Edits to a minibinder against an Ldh family oxidoreductase

The starting design was a minibinder of 94 residues, with three helices set against a largely helical sequence from an Ldh family oxidoreductase, possibly a single domain of that protein.

Starting design: SEEKKRLMREALEELDRRMDSLKEFFRRVLEKRPLSDEQVRLYEQVFGLALILFAYELKERGLYAGIPPEFIEKVNKFFDDLEEIVKEARRARQ

Target: MALESFKAQISLLLEEMVNQPEDQHEIQEQLREKLREMRAMGLPLPADLVELEKRLDDDFYAAGT

Co-folded model of the target and the binder:
Amino acid sequence: MALESFKAQISLLLEEMVNQPEDQHEIQEQLREKLREMRAMGLPLPADLVELEKRLDDDFYAAGT
Amino acid sequence: SEEKKRLMREALEELDRRMDSLKEFFRRVLEKRPLSDEQVRLYEQVFGLALILFAYELKERGLYAGIPPEFIEKVNKFFDDLEEIVKEARRARQ
């Protein structure tokens, strides 16, 4: 089942966070990509994730300038 | 130390609040429309990624050196709860 594989991936990321700080950027990019995919499908998004996305976009723009 | 224990307890309570908010939202979506397995998976993925980013926020605040086992237990239970919400919603529509 795809859910069990994803749960294992999340647990591994949580357990290894102390050793891989650069993974935070990859997680941010994966989240942005999934949110774009969900919007393309017309899926409603919770306000918490929309606000998180805005913060991620602001941080990316600021870091790039 | 007593202050570090208090700060971690508050962080875990905030995790609980965020997970409850996401589950409540998910229930409301499923009450209005059915979701395919692909759509459920997308919600689960974005919810999980958001929780991982919350864990990074706590680490950046210096609250822990390694992720607390309780955090991992809560995240695993959260995904189990999402599956039960889907099963209940699908059963109610049939």

The binder's second helix ran through the middle of the interface, where V46, L49, I52 and L53 covered a hydrophobic surface that included the target's I27, L31 and M38. The first helix laid L22, F25 and V29 along the target loop from P44 to P46. The third met the target's N-terminal helix, with F71, I72 and V75 gathered around target L14.

Every gain, loss and unchanged result described here was a computational estimate, as was every structure, and nothing was measured. Each mutant was made from the best design up to that point, called the reference, and was compared with it.

1. Y56L left predicted binding unchanged. The tyrosine, on the binder's second helix, had rested against target M17 and Q24 and made a hydrogen bond to the backbone of Q20. Leucine gave up that bond but still met both side chains, which suggested that covering this patch could be enough without the hydroxyl. The starting design remained the reference.

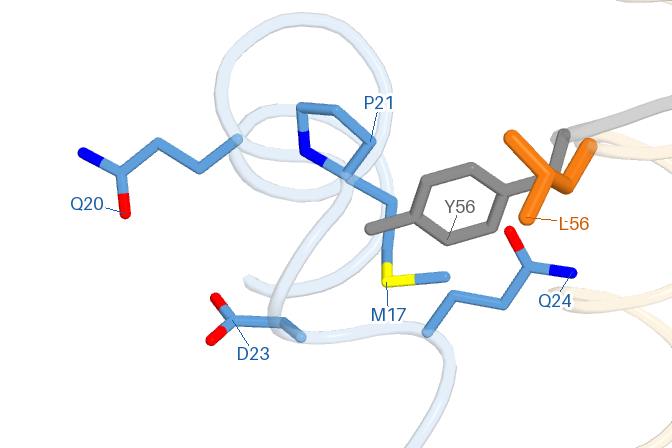
Y56L is shown with the old side chain in gray, the new one in orange, and target residues, including M17, Q20 and Q24, in blue. The close-ups each come from a single predicted structure, whose polar contacts are dashed; some don't hold up in repeat predictions, and the text doesn't count them.

2. R33M brought neither a predicted gain nor a loss, and was not kept. From the loop after the binder's first helix, arginine had only grazed target G42, L43 and P44. Methionine settled against P44, a reasonable pairing of nonpolar groups, but apparently too small an addition to matter.

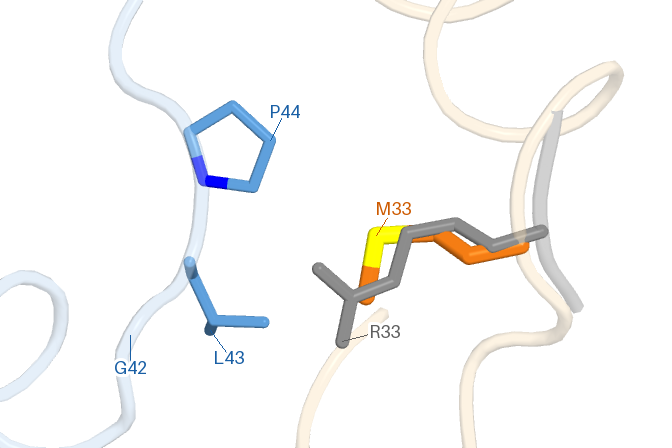
R33M is shown beside target G42, L43 and P44.

3. With E60M, the design was about as likely to bind as the reference, by the model. Glutamate and methionine alike made only glancing contact with target Q24 from the second helix. Extra packing appeared elsewhere, on target L31 and L49, without a clear benefit, and E60 stayed.

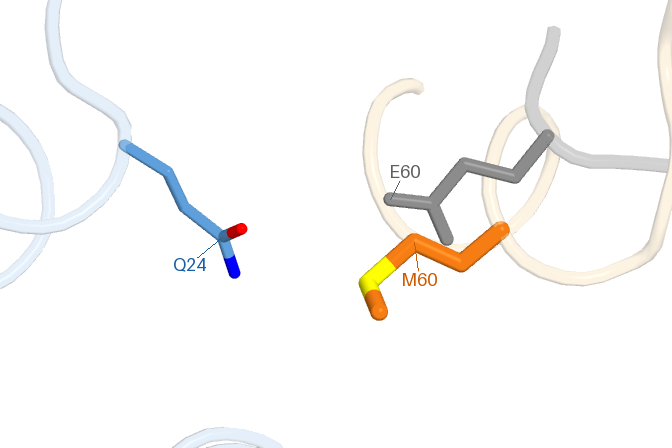
E60M appears with target Q24.

4. F47A made no appreciable difference to predicted binding. The ring had lain against target L49, whereas alanine had no consistent partner on the target. Binder V46, next along the second helix, also covered that leucine, which may explain why so large a side chain could be spared. The reference kept its phenylalanine.

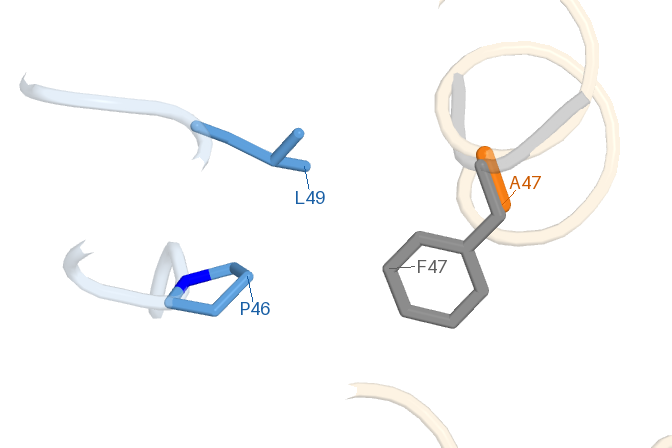
F47A is drawn with target P46 and L49.

5. Predicted binding was unchanged by R41H, and the edit was set aside. Arginine had brushed target A2, and histidine brushed M1 and L3 instead. This second-helix position seemed to lie at the rim of the interface, where neither side chain engaged the target's N-terminus firmly.

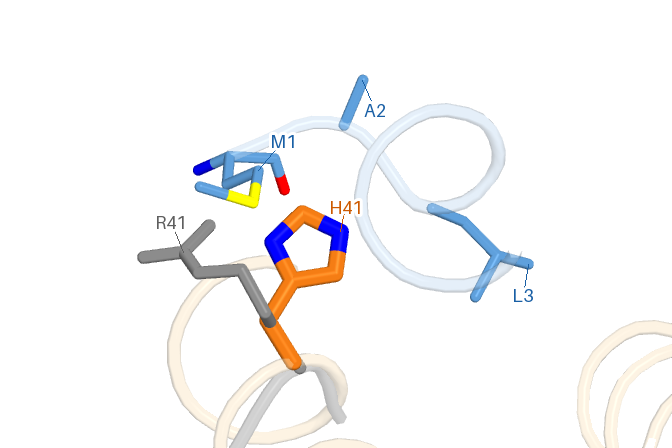
R41H is shown near target M1, A2 and L3.

6. V75H was neutral for predicted binding. On the third helix, histidine preserved valine's contact with target L14 and also reached I10, while some second-helix contacts shifted. The added reach may have been offset by the cost of placing a polar ring against hydrocarbon side chains. Valine was retained.

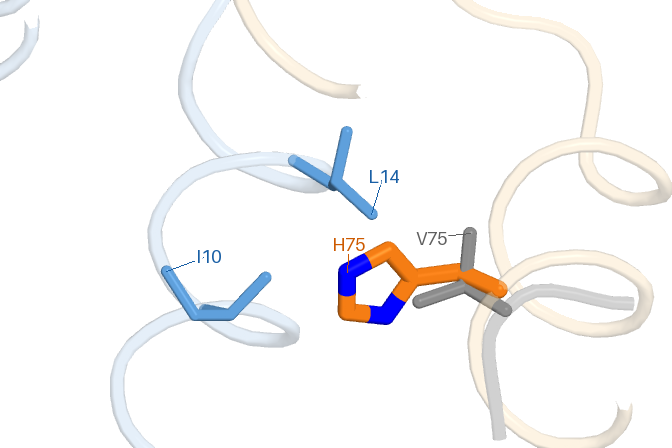
V75H appears alongside target I10 and L14.

7. G48A produced a predicted gain. Glycine, in the middle of the second helix, had scarcely reached target I10, but alanine's methyl group lay against both F6 and I10. Nearby, binder L42 and Q45 gained packing with target K34, binder E44 replaced Q45 against target F6, and binder I52 lost target I10. The methyl probably filled a small hydrophobic gap, and alanine's greater preference for helices may also have helped. This mutant became the reference.

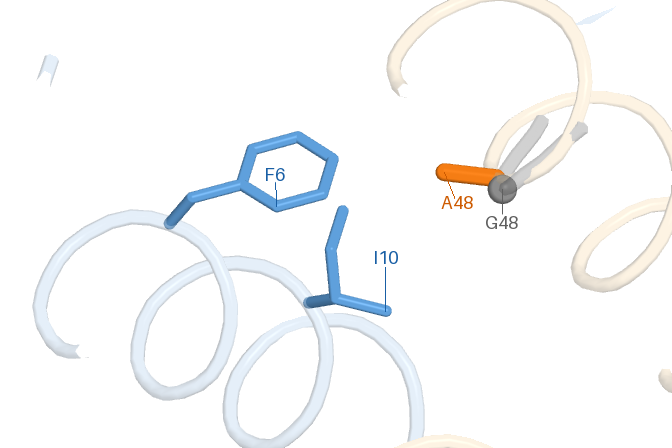
G48A is shown with target F6 and I10.

8. E60R reduced predicted binding and was dropped. In the new reference, binder E60 formed a hydrogen bond with target Q24, and arginine did so too. Farther away, binder I67 lost its contact with target E15, and binder V75 with target L14. The local contacts did not explain the result. Since methionine had been tolerated here, though before G48A, the cost may have come from adding arginine more than from removing the acid.

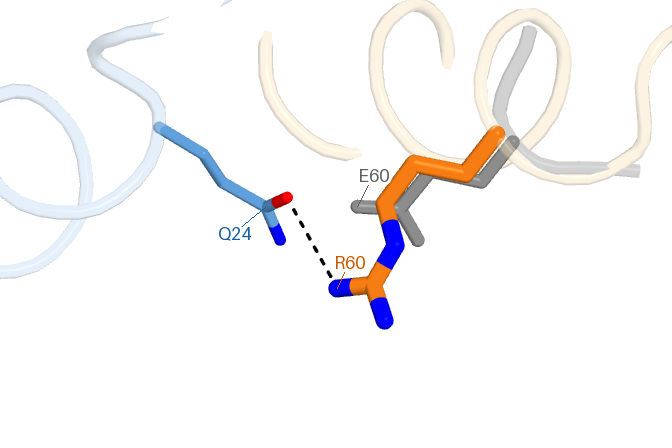
E60R is drawn next to target Q24.

9. The Q39E mutant was no more or less likely to bind, by the model. Near the start of the second helix, both side chains leaned on target L43. Their shapes are almost the same, and the added charge found no partner, so the contact plausibly depended on shape. The edit was not carried forward.

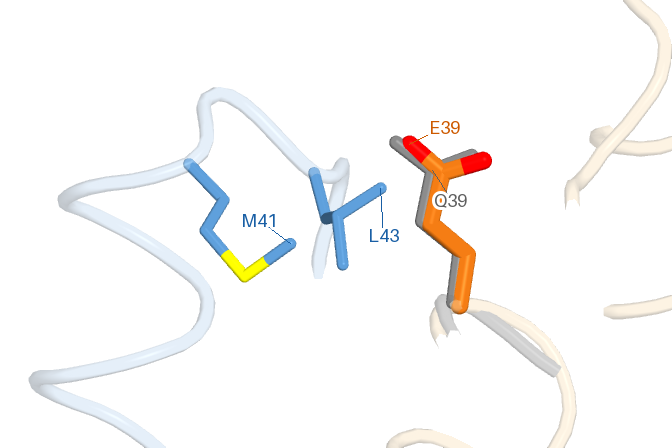
Q39E appears with target M41 and L43.

10. E83I led to a predicted loss. Isoleucine touched target L3 from the third helix, just as glutamate had, and would ordinarily seem the more natural partner for a leucine. Elsewhere, binder V46 picked up target L31 while binder I72 lost target L14. That exchange offered no clear explanation, and glutamate stayed.

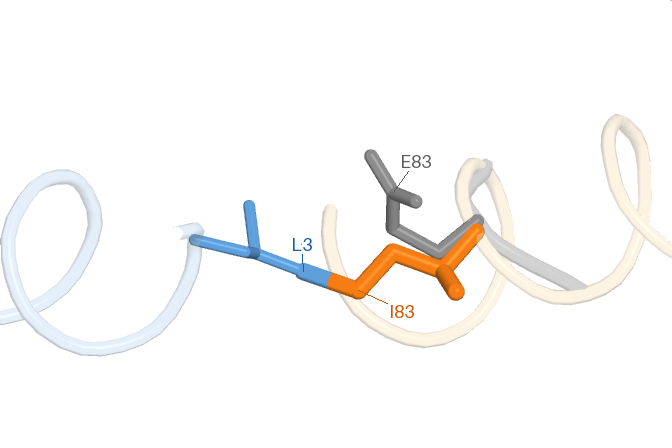
E83I is shown beside target L3.

11. After E38D, predicted binding stayed about the same, and the reference stood. Glutamate, early in the second helix, had been only just within reach of target M41, and the shorter aspartate made no lasting contact. There was apparently little to lose by shortening it.

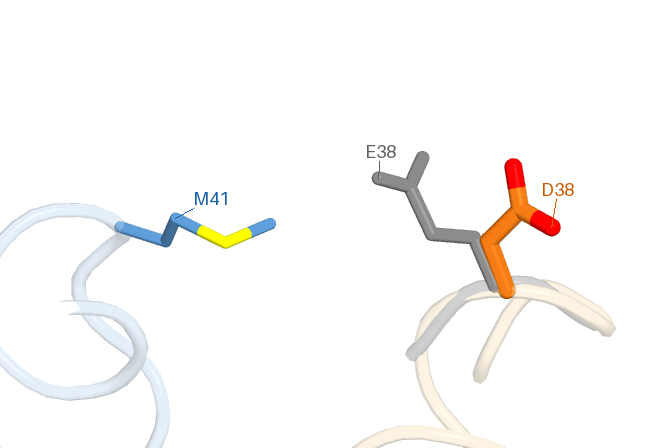
E38D is drawn with target M41.

12. A65I also left predicted binding unchanged and was not adopted. This position lay in the loop between the binder's second and third helices, where either residue merely skimmed target V18. A larger hydrophobic group presumably had little to offer without a surface close enough to bury it against.

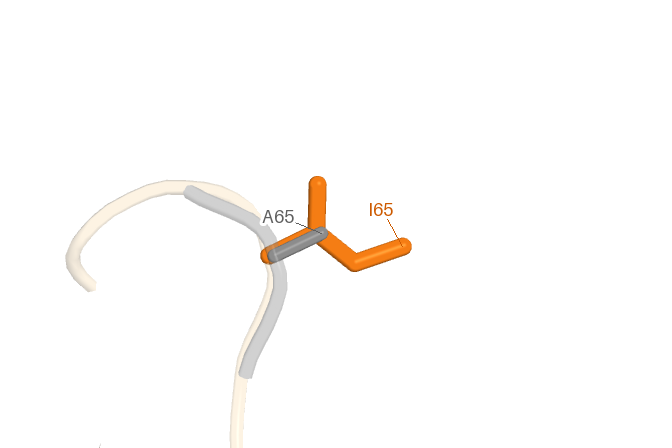
A65I is shown with no target residue close enough to be drawn.

13. Y43L made the design less likely to bind, by the model. From the second helix, tyrosine had spanned target M38 and L43 and made a hydrogen bond to the backbone of P44. Leucine held on to M38 alone, and binder contacts with target L35 and L14 also fell away. The same substitution had been tolerated at binder position 56, but here it removed packing as well as a hydrogen bond. Either could have mattered, and the tyrosine was kept.

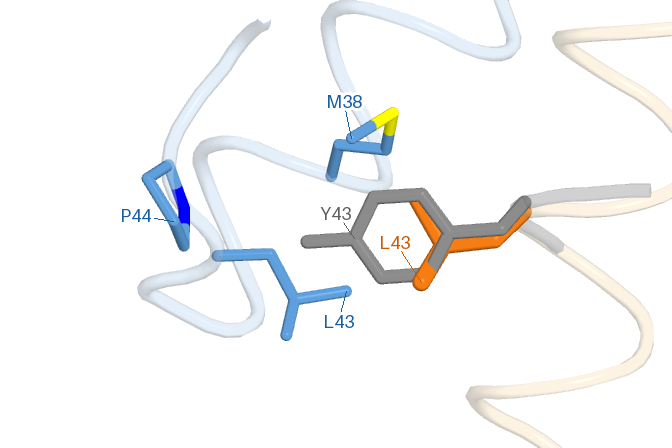
Y43L appears with target M38, L43 and P44.

14. Predicted binding was reduced by N76A. Asparagine on the third helix had formed a hydrogen bond with target S11, whereas alanine had no polar side chain and only grazed target K7. Loss of that bond was the likeliest cause, and a bond gained between binder K59 and the backbone of target V18 did not make up the difference. The edit was discarded.

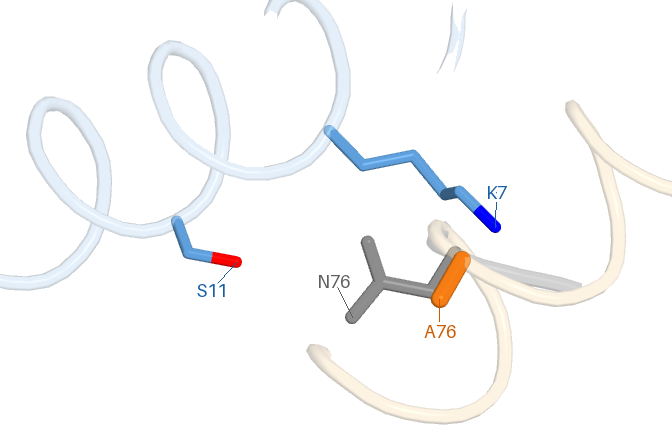
N76A is shown with target K7 and S11.

15. L53Y caused a large predicted loss and was rejected. Leucine had fitted against target I27 and Q28 in the central part of the interface. Tyrosine kept Q28, left I27 and reached target L52 and L56, adding a hydrogen bond to target D59. Farther along the second helix, binder A55 lost target M17, and binder Y56 and E60 lost their hydrogen bonds to target Q20 and Q24, respectively. The bulky ring seemed to have made its own contacts at the price of unseating its neighbors.

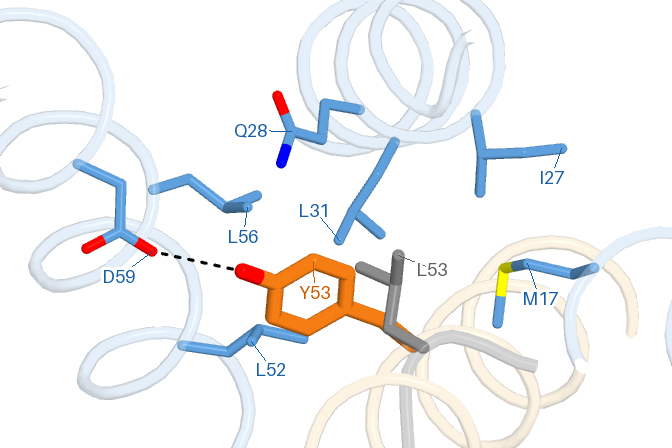
L53Y is drawn among target residues including I27, Q28, L52, L56 and D59.

16. E38I gave no predicted gain or loss, so glutamate remained. Like aspartate before it, isoleucine gave up the faint contact with target M41 and found no stable replacement. With both an acidic and a hydrophobic substitute tolerated, this binder position appeared to contribute little to the interface.

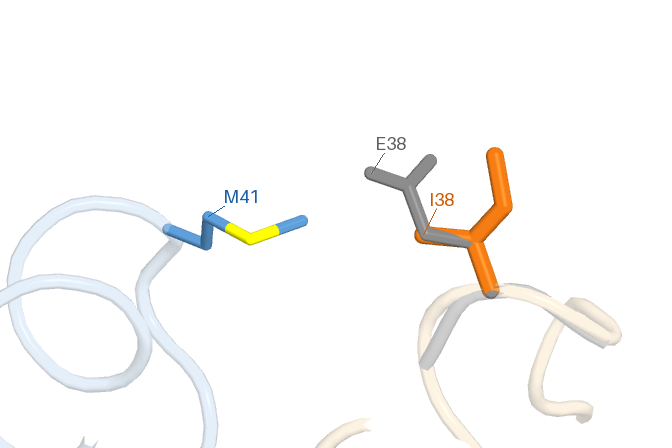
E38I is shown with target M41.

17. S21R improved predicted binding. Serine on the first helix had made a hydrogen bond to target D48, and arginine turned that pairing into a salt bridge. A long, positively charged side chain suits a carboxylate, and that attraction probably accounted for the gain, which came even though binder A48 lost contact with target F6. The mutant, carrying S21R/G48A, became the reference.

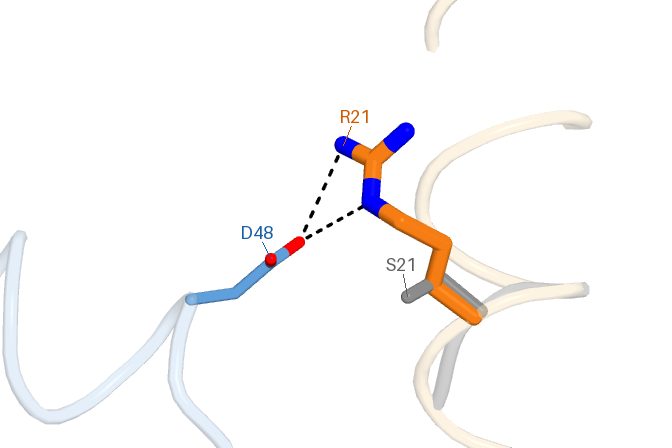
S21R appears beside target D48.

18. F79E resulted in a predicted loss. Glutamate on the third helix still lay against target F6 and K7, as phenylalanine had, but formed no salt bridge with the lysine. Second-helix contacts also shifted, and binder Y56 lost its bond to the backbone of target Q20. A carboxylate was probably a poor substitute for a ring beside target F6 and the hydrocarbon stem of K7. Phenylalanine stayed.

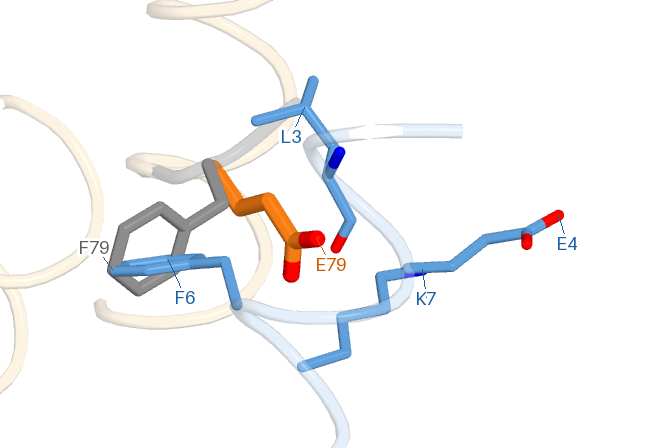
F79E is drawn with target L3, E4, F6 and K7.

19. With E44F, the design was more likely to bind, by the model. Glutamate on the second helix had touched only target F6, while phenylalanine lay against M1, L3 and F6. An aromatic ring presumably suited this nonpolar patch better, covering more of it and removing a charge from its edge. The edit was carried forward.

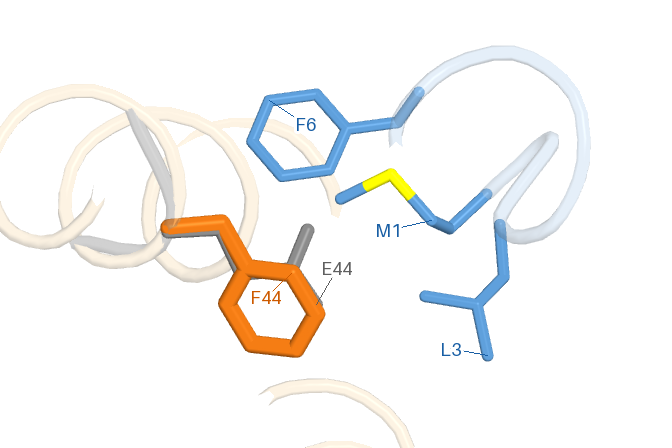
E44F is shown with target M1, L3 and F6.

The best design overall was S21R/E44F/G48A. It showed a large predicted gain over the starting design, and its interface was modelled with confidence.

Final design: SEEKKRLMREALEELDRRMDRLKEFFRRVLEKRPLSDEQVRLYFQVFALALILFAYELKERGLYAGIPPEFIEKVNKFFDDLEEIVKEARRARQ

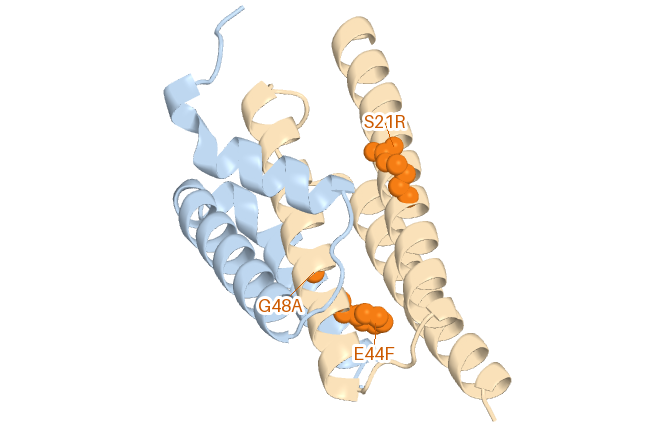
The whole final complex is shown with the target in pale blue, the binder in pale orange, and the side chains that differ from the start as orange spheres.

Against this target, the predictions favored a closely fitted, mostly hydrophobic second helix. Binder V46, L49, I52 and L53 formed its central contact surface, although only position 53 was varied, and there leucine was strongly preferred to tyrosine. The target's N-terminal patch of M1, L3, F6 and I10 favored nonpolar cover from the binder: phenylalanine over glutamate at 44 and 79, and alanine over glycine at 48.

Around that core, the predictions favored binder side chains with specific polar partners. These were arginine at 21 for target D48, asparagine at 76 for target S11, and tyrosine at 43, which both covered target M38 and L43 and reached the backbone of P44. Binder positions 33, 38, 39, 41, 47, 56, 65 and 75 tolerated the substitutions tried without benefiting from them.

The edits to avoid, by the model, were a bulky ring at binder position 53, an acid facing target F6, and shorter nonpolar replacements for Y43 or N76. Arginine at 60 and isoleucine at 83 were also disfavored, for reasons the contacts left unclear. New contacts alone were not enough: the predictions favored those that matched the target's local chemistry while leaving the central helix well seated.